The target is the class III extradiol ring-cleavage dioxygenase, subunit B, from leotiomyceta.

Target sequence: MAPSVLGFGISHASPIVPKDNVEGVQKALEFMEKDMNASPYDWEMFYVEPNMDFEPLIKKLREREWDVAMVGMGLRIAPPLTVFFEKLVNTLHKELPNARIAFNTSIESTQEAVKRTLELEL

Starting minibinder sequence: MKMYFDDGGEKYIVEVLEDEVVLEFPDGEKKSVLDGFASEKLKEKFKELIENNPREFFEAVKTAVRWINV

Predicted structure:
Amino acid sequence: MAPSVLGFGISHASPIVPKDNVEGVQKALEFMEKDMNASPYDWEMFYVEPNMDFEPLIKKLREREWDVAMVGMGLRIAPPLTVFFEKLVNTLHKELPNARIAFNTSIESTQEAVKRTLELEL
Amino acid sequence: MKMYFDDGGEKYIVEVLEDEVVLEFPDGEKKSVLDGFASEKLKEKFKELIENNPREFFEAVKTAVRWINV
């Protein structure tokens, strides 16, 4: 069975994405989707918003067993998103206590991040 | 071309190449902005800002680095 991976990130369609960066975010997400769909992993993306209701997210987390939760770099390096990031990580910890949490360091390194966290000796 | 910026007492370098703009952070970490993901509108904005408003160029580069690495 391929490891199941649920990714979290901001969509290019989000109102918080600066107008000048919408197309760049779109291209980056398209690259990551193509790259992860070609990977050994069962990949799915869940797009988040800072103001969102978490009930749909929690429902998604309970929908199946997830082996890895991959939290996108954009959610982690933006100071205005720190409180949202904190809530997300604590939600993942509560709902998926046996899942690995992975952090990519660029859009291109998402497969590497998943592999790295699965290989961690804990 | 290298452009040097002071921000919050920290030194940043923006290297402007033919097809790439690279932001170097004070700790030496480098991130590219135009590495295939930047929009054409952003590229045109960069050309204008380099010539007319270097400080605003620096802010736009920081913003793009943040968002293009979703």

The structures and binding effects described here are computed predictions, and none has been measured.

## Candidate 1: R66K/N69R

R66K/N69R is predicted to weaken binding relative to the starting design, which remains the running best. Originally, binder Arg66 rests against target Ala78, and binder Asn69 against target Met73. Neither nonpolar partner offers a countercharge to lysine or arginine, but the candidate cannot be placed reliably, so its new contacts are unknown.

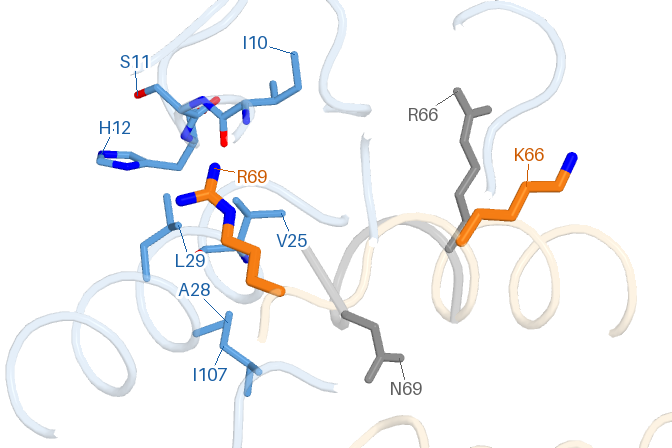
R66K/N69R overlaid on the earlier pose near target Val25, Leu29 and Ile107, with old side chains gray, new ones orange and target residues blue. Dashes in these pictures mark polar contacts in a single prediction; the discussion ignores those that don't recur across predictions.

## Candidate 2: F37N/L42E

F37N/L42E gives a predicted loss. The binder's loop residue Phe37 covers target Lys27, Ala28, Phe31, Ile107 and Glu108, whereas its Leu42 only grazes target Asp20 and Asn21. The new arrangement is uncertain, but asparagine probably covers the partly hydrophobic patch poorly, and glutamate may repel Asp20.

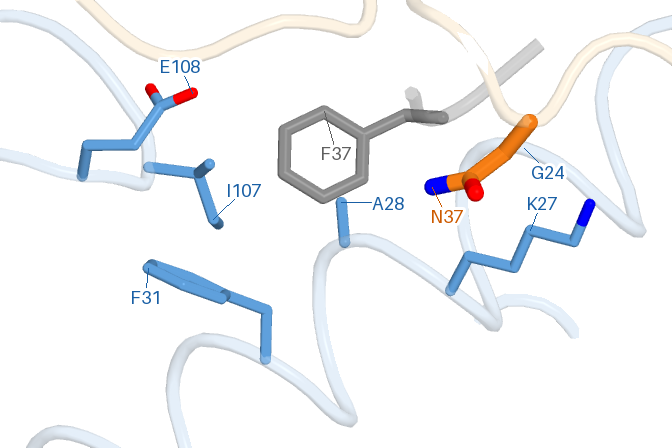
F37N overlaid on the earlier pose beside target Lys27, Ala28, Phe31 and Ile107.

## Candidate 3: K31D/W67F/V70M

Binding is predicted to weaken with K31D/W67F/V70M. Beforehand, binder Lys31 touches target Met73 and hydrogen-bonds to the Thr105 backbone. Binder Trp67 spans target Ile10, Ile16, Val17, Pro18 and Asn21, while binder Val70 meets target Val25 and Leu29 and forms backbone hydrogen bonds with Met73 and Gly74. With all three altered and no dependable new model, the cause is unresolved.

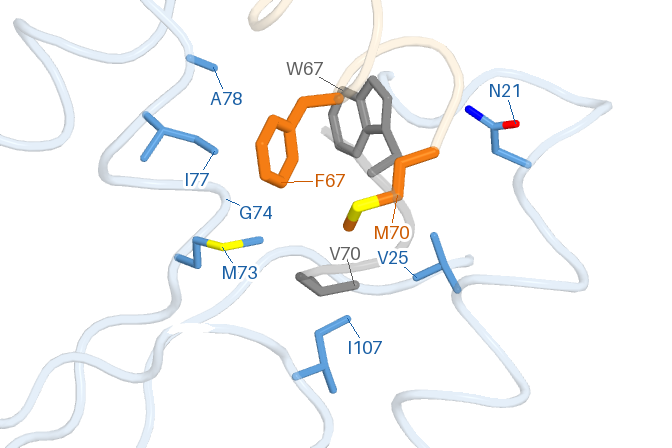
W67F/V70M near target Asn21, Val25, Met73 and Gly74.

## Candidate 4: S39Y/N69A

S39Y/N69A brings a predicted loss. Binder Ser39 and Asn69 lie against target Glu23 and Met73, respectively. Tyrosine may crowd the first site, or alanine offer too little surface at the second, though the candidate's position is too uncertain to tell.

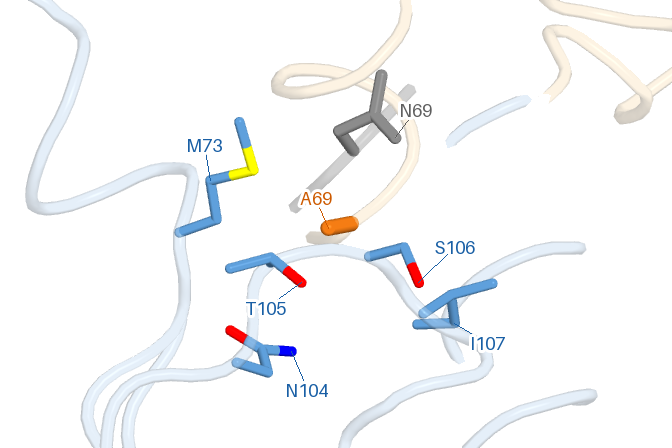
N69A beside target Met73, Thr105 and Ser106.

## Candidate 5: R66Y/N69S

R66Y/N69S is predicted to strengthen binding and becomes the running best. On the binder's second helix, Tyr66 keeps arginine's contact with target Ala78, adds Ile77 and hydrogen-bonds to the Gly74 backbone. Binder Ser69 only brushes target Met73 and its surroundings, while binder Trp67 trades target Ile10 for Val25. An aromatic ring with a polar tip plausibly suits nonpolar side chains beside exposed backbone, although neither mutation is tested alone.

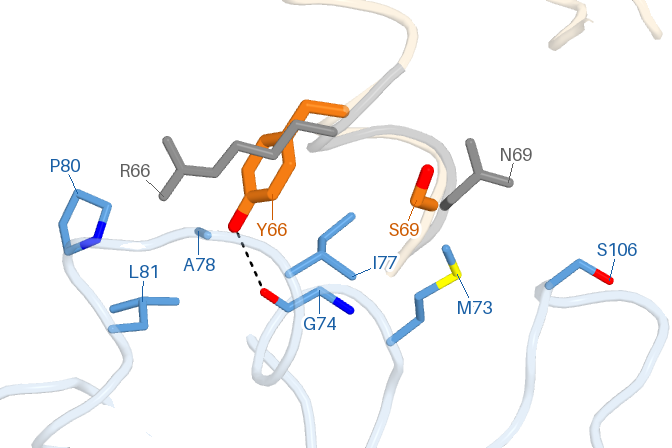
R66Y/N69S with target Met73, Gly74, Ile77 and Ala78.

## Candidate 6: L34P/T63E

L34P/T63E yields a predicted gain, and both mutations carry forward. Binder Thr63 scarcely reaches target Pro18 and Asn21; the longer Glu63 lies against the proline and hydrogen-bonds to the asparagine. That reach may help, but binder position 34, which makes no persistent target contact before or after, could contribute through backbone shape.

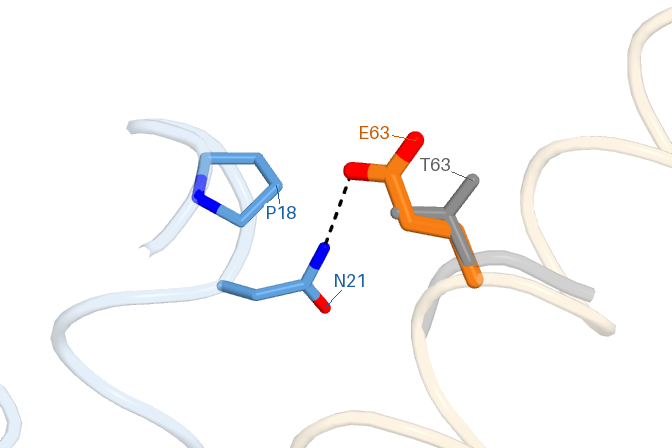
T63E beside target Pro18 and Asn21.

## Candidate 7: E63I/S69N

A large predicted loss follows E63I/S69N. Binder Ile63 cannot keep the hydrogen bond to target Asn21 and only skims Pro18. The restored binder Asn69 retains target Met73, adds Ser106 and hydrogen-bonds to the Ile107 backbone, while binder Val70 loses its contact with that isoleucine. The interactions surrendered appear to outweigh those acquired.

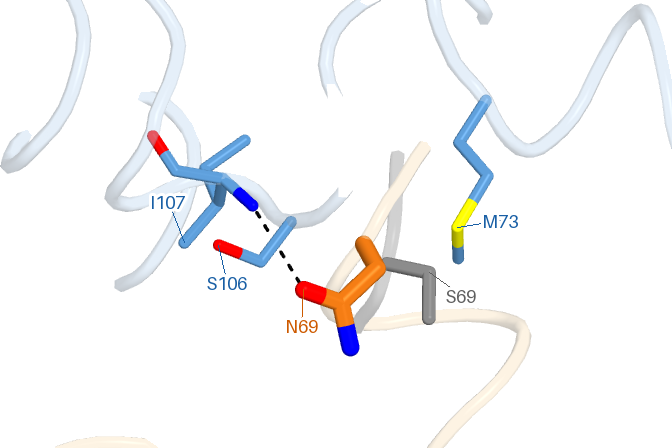
S69N with target Met73, Ser106 and Ile107.

## Candidate 8: F37D/I68L

F37D/I68L is predicted to weaken binding greatly. Aspartate replaces the binder ring that covers target Ala28, Phe31 and Ile107, and leucine reshapes the side chain lying over target Gly24. No trustworthy placement emerges, but a carboxylate would be costly to bury against nonpolar residues.

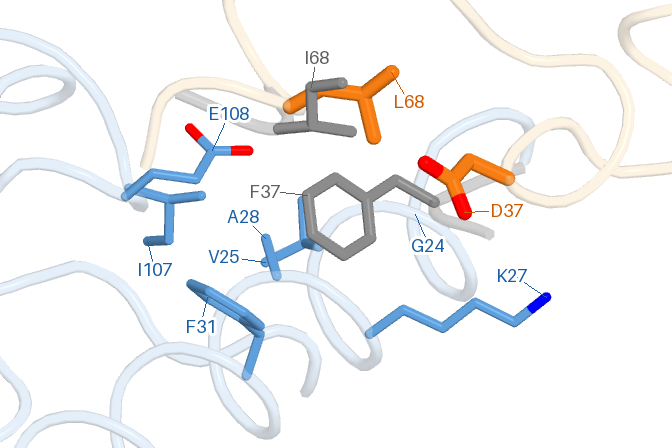
F37D/I68L near target Gly24, Ala28, Phe31 and Ile107.

## Candidate 9: G36E/E63I/W67F

G36E/E63I/W67F produces a large predicted loss. In the running best, binder Gly36 grazes target Lys27, binder Glu63 hydrogen-bonds to target Asn21, and binder Trp67 covers target Ile16, Val17, Pro18 and Asn21. The new contacts are unresolved; reduced loop flexibility or a poorer fit around Asn21 could be responsible.

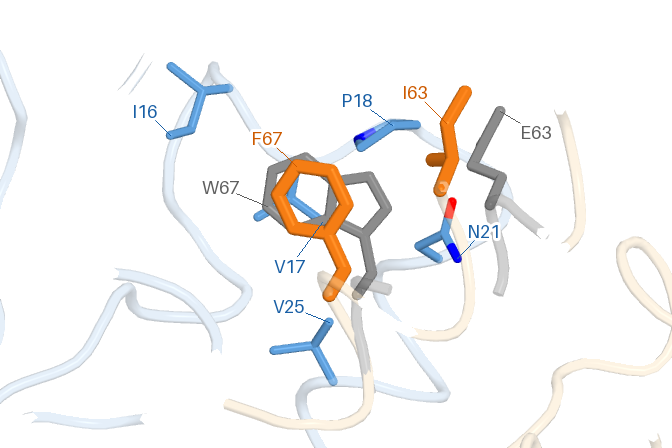
E63I/W67F with target Ile16, Val17, Pro18 and Asn21.

## Candidate 10: E63D/Y66E

With E63D/Y66E, binding is predicted to weaken sharply. Binder Asp63 keeps the charge but may fall short of target Asn21. Binder Glu66 lacks the ring that meets target Ile77 and Ala78, as well as a hydroxyl to offer the Gly74 backbone. Both explanations are tentative because the bound geometry is uncertain.

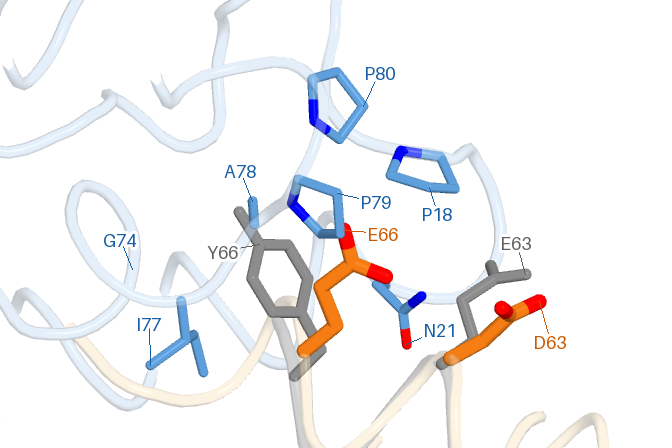
E63D/Y66E near target Asn21, Gly74, Ile77 and Ala78.

## Candidate 11: A64L/S69A

The predicted loss for A64L/S69A is large. Binder Ala64 lightly touches target Asn21, and binder Ser69 sits against target Met73. Leucine might crowd the helix face, and alanine removes a hydroxyl, but without a reliable model the contacts do not explain so large an effect.

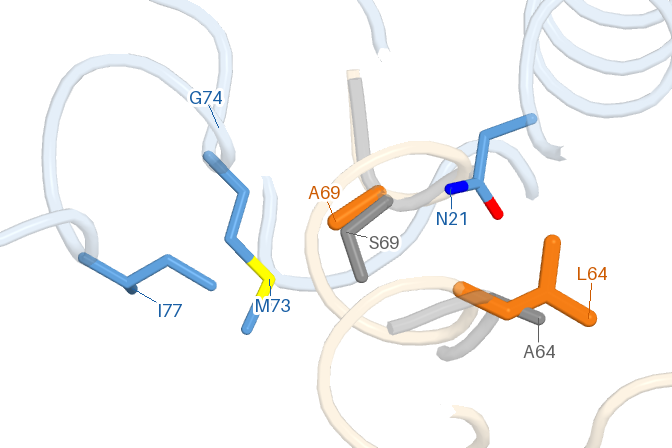
A64L/S69A beside target Asn21, Met73 and Gly74.

## Candidate 12: E63I/W67F

E63I/W67F is predicted to weaken binding severely. Both original binder residues contact target Pro18 and Asn21, so changing them together may loosen that region, although the new placement is doubtful. This is candidate 9 without G36E, showing that the loop mutation is not needed for a large loss.

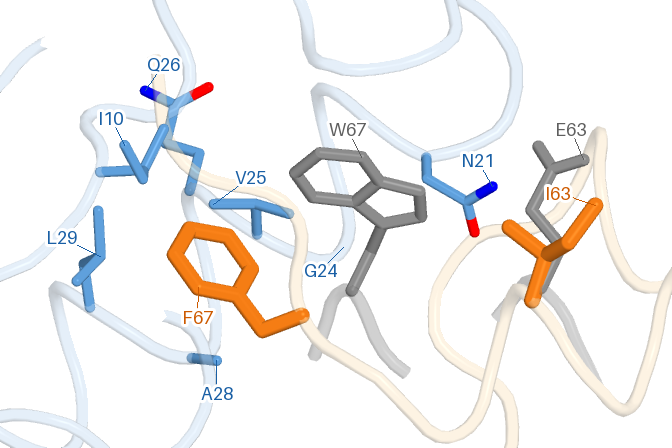
E63I/W67F overlaid on the earlier pose near target Asn21, Gly24 and Val25.

## Candidate 13: K62P/Y66F/W67F

K62P/Y66F/W67F leads to a large predicted loss. Binder Lys62 has no lasting target contact, but proline could distort its helix. Binder Phe66 lacks a hydroxyl for the target's Gly74 backbone, and binder Phe67 offers a smaller ring to target Ile16, Val17 and Pro18. The model is too uncertain to distinguish these effects.

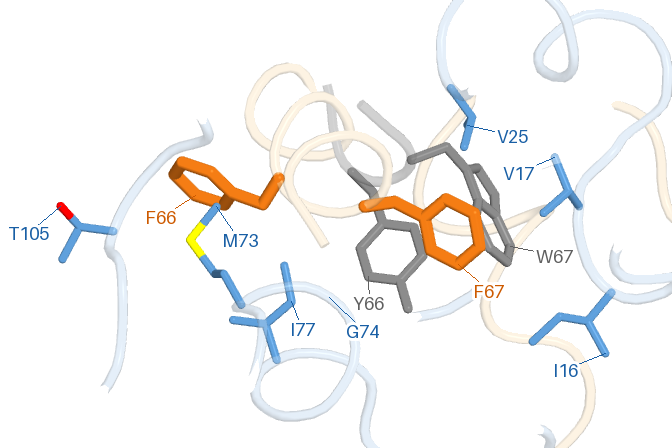
Y66F/W67F with target Ile16, Val17, Gly74 and Ile77.

## Candidate 14: A38E/S69D

Binding is predicted to weaken markedly with A38E/S69D. Binder Ala38 just reaches target Lys27, and binder Ser69 contacts target Met73. Glutamate could in principle pair with the lysine, whereas aspartate beside methionine may lose hydration without finding a partner. Neither possibility can be checked in this poorly defined complex.

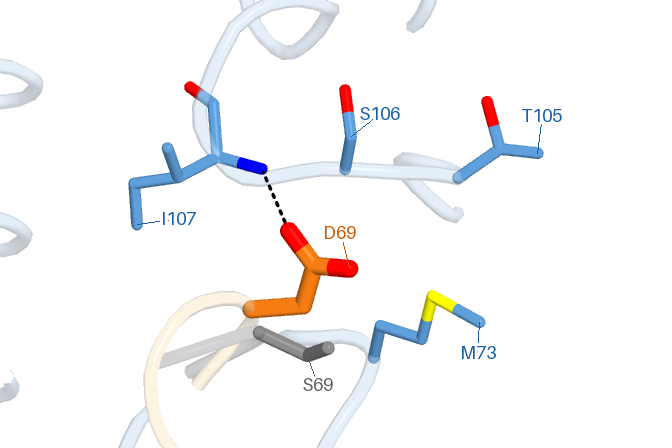
S69D near target Met73, Thr105, Ser106 and Ile107.

## Candidate 15: L42I/I68A/V70M

L42I/I68A/V70M incurs a large predicted loss. Binder Leu42 is peripheral, but binder Ile68 covers target Gly24, and binder Val70 meets target Leu29 and Ile107. Alanine may leave a gap over the glycine, and methionine may overfill the valine's site; no credible bound arrangement settles the matter.

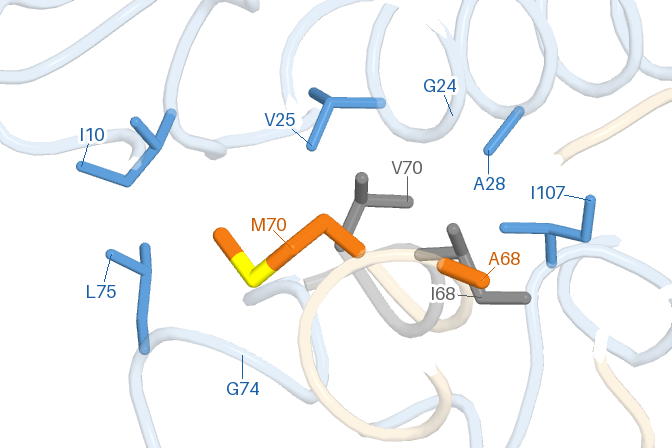
I68A/V70M with target Gly24, Val25, Ala28 and Ile107.

## Candidate 16: F37D/S39D

F37D/S39D is predicted to weaken binding. Binder Asp37 keeps only a glancing contact with target Lys27, giving up the ring's contacts with Ala28, Phe31 and Ile107. Binder Asp39 loses serine's contact with target Glu23, perhaps through charge repulsion. An acid near the lysine apparently cannot make up for the lost packing.

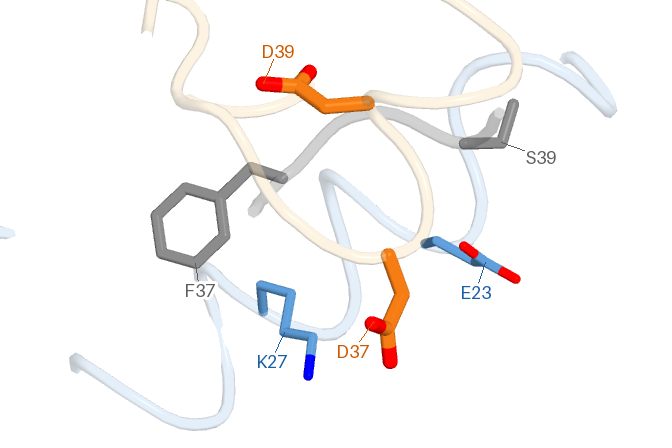
F37D/S39D near target Glu23 and Lys27, with the old binder overlaid on the new pose.

## Candidate 17: F37V/L42R/A64M

For F37V/L42R/A64M, the predicted loss is large. Binder Val37 remains hydrophobic but is probably too short to span target Phe31 and Ile107 as phenylalanine does. Binder positions 42 and 64, previously in marginal contact with target Asn21, both receive longer side chains, whose positions cannot be established.

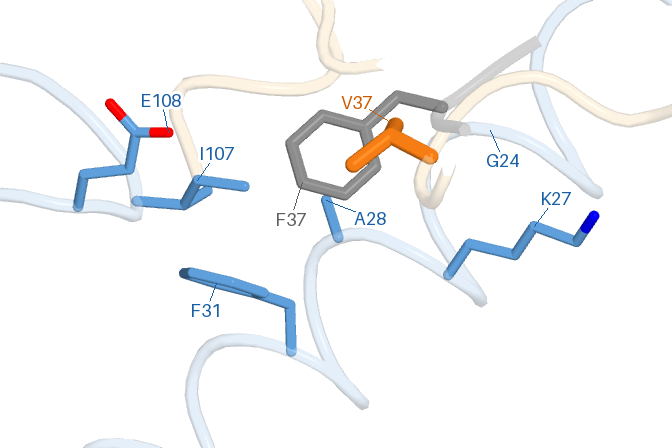
F37V beside target Lys27, Ala28, Phe31 and Ile107.

## Candidate 18: A38I/W67F/S69N

A38I/W67F/S69N is predicted to strengthen binding greatly and becomes the running best. Binder Phe67 keeps target Ile16, Val17 and Pro18 but releases Asn21, which binder Ile68 now contacts. Binder Asn69 stays against target Met73 and forms a backbone-to-backbone hydrogen bond with Gly74. Binder Ile38 has no regular partner, whereas alanine grazed target Lys27.

Elsewhere, binder Lys45 gains packing against target Asp20. Binder Tyr66 reaches target Pro79 but loses its Gly74 hydrogen bond, and binder Val70 leaves target Ile107. These shifts suggest that the helix end settles differently. W67F and S69N each appear in earlier predicted losses, so the gain can be credited only to the combination.

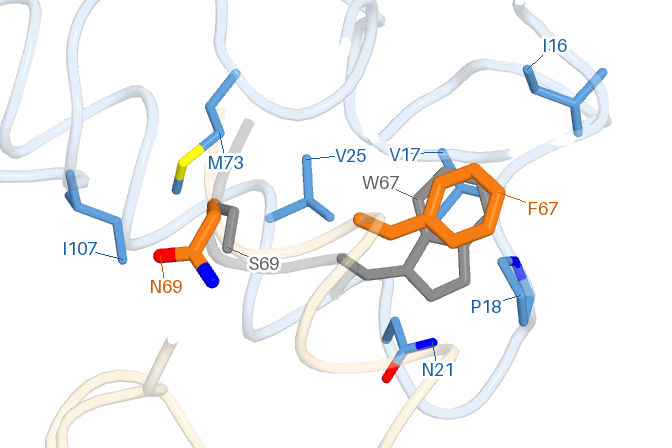
W67F/S69N with target Ile16, Val17, Pro18 and Met73.

## What the predictions favor

Candidate 18 is the overall best, with a large predicted gain over the start. It carries L34P/A38I/T63E/R66Y/W67F, with position 69 returned to asparagine.

Final sequence: MKMYFDDGGEKYIVEVLEDEVVLEFPDGEKKSVPDGFISEKLKEKFKELIENNPREFFEAVKEAVYFINV

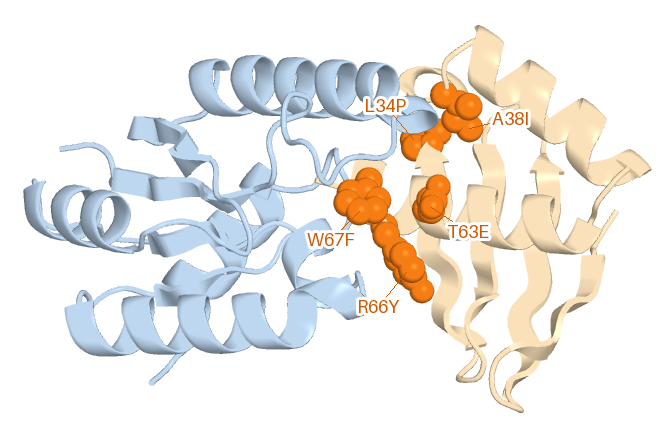
The whole final complex, with the target pale blue, the binder pale orange and side chains that differ from the start as orange spheres.

The predictions favor aromatic side chains on three largely nonpolar patches. Binder Phe37 covers target Lys27, Ala28, Phe31 and Ile107; binder Tyr66 covers target Ile77, Ala78 and Pro79; and binder Phe67 covers target Ile16, Val17 and Pro18. Branched aliphatic residues complete the packing, with binder Ile68 over target Asn21 and Gly24, and binder Val70 against target Ala28, Leu29 and Met32.

Polar residues surround this core. Binder Lys45 forms a salt bridge with target Asp20, binder Ser39 meets target Glu23, and binder Lys31 and Asn69 contact target Met73. The backbone at binder positions 69 and 70 hydrogen-bonds to target Gly74 and Asn104, respectively. Glutamate is favored at binder position 63, against target Pro18, although its Asn21 hydrogen bond is absent from the final model.

The predictions disfavor candidates with smaller or polar residues at binder position 37, acids at 39, 66 or 69, isoleucine or aspartate at 63, leucine or alanine at 68, or methionine at 70. Because every candidate changes several residues, these preferences may depend on the accompanying mutations.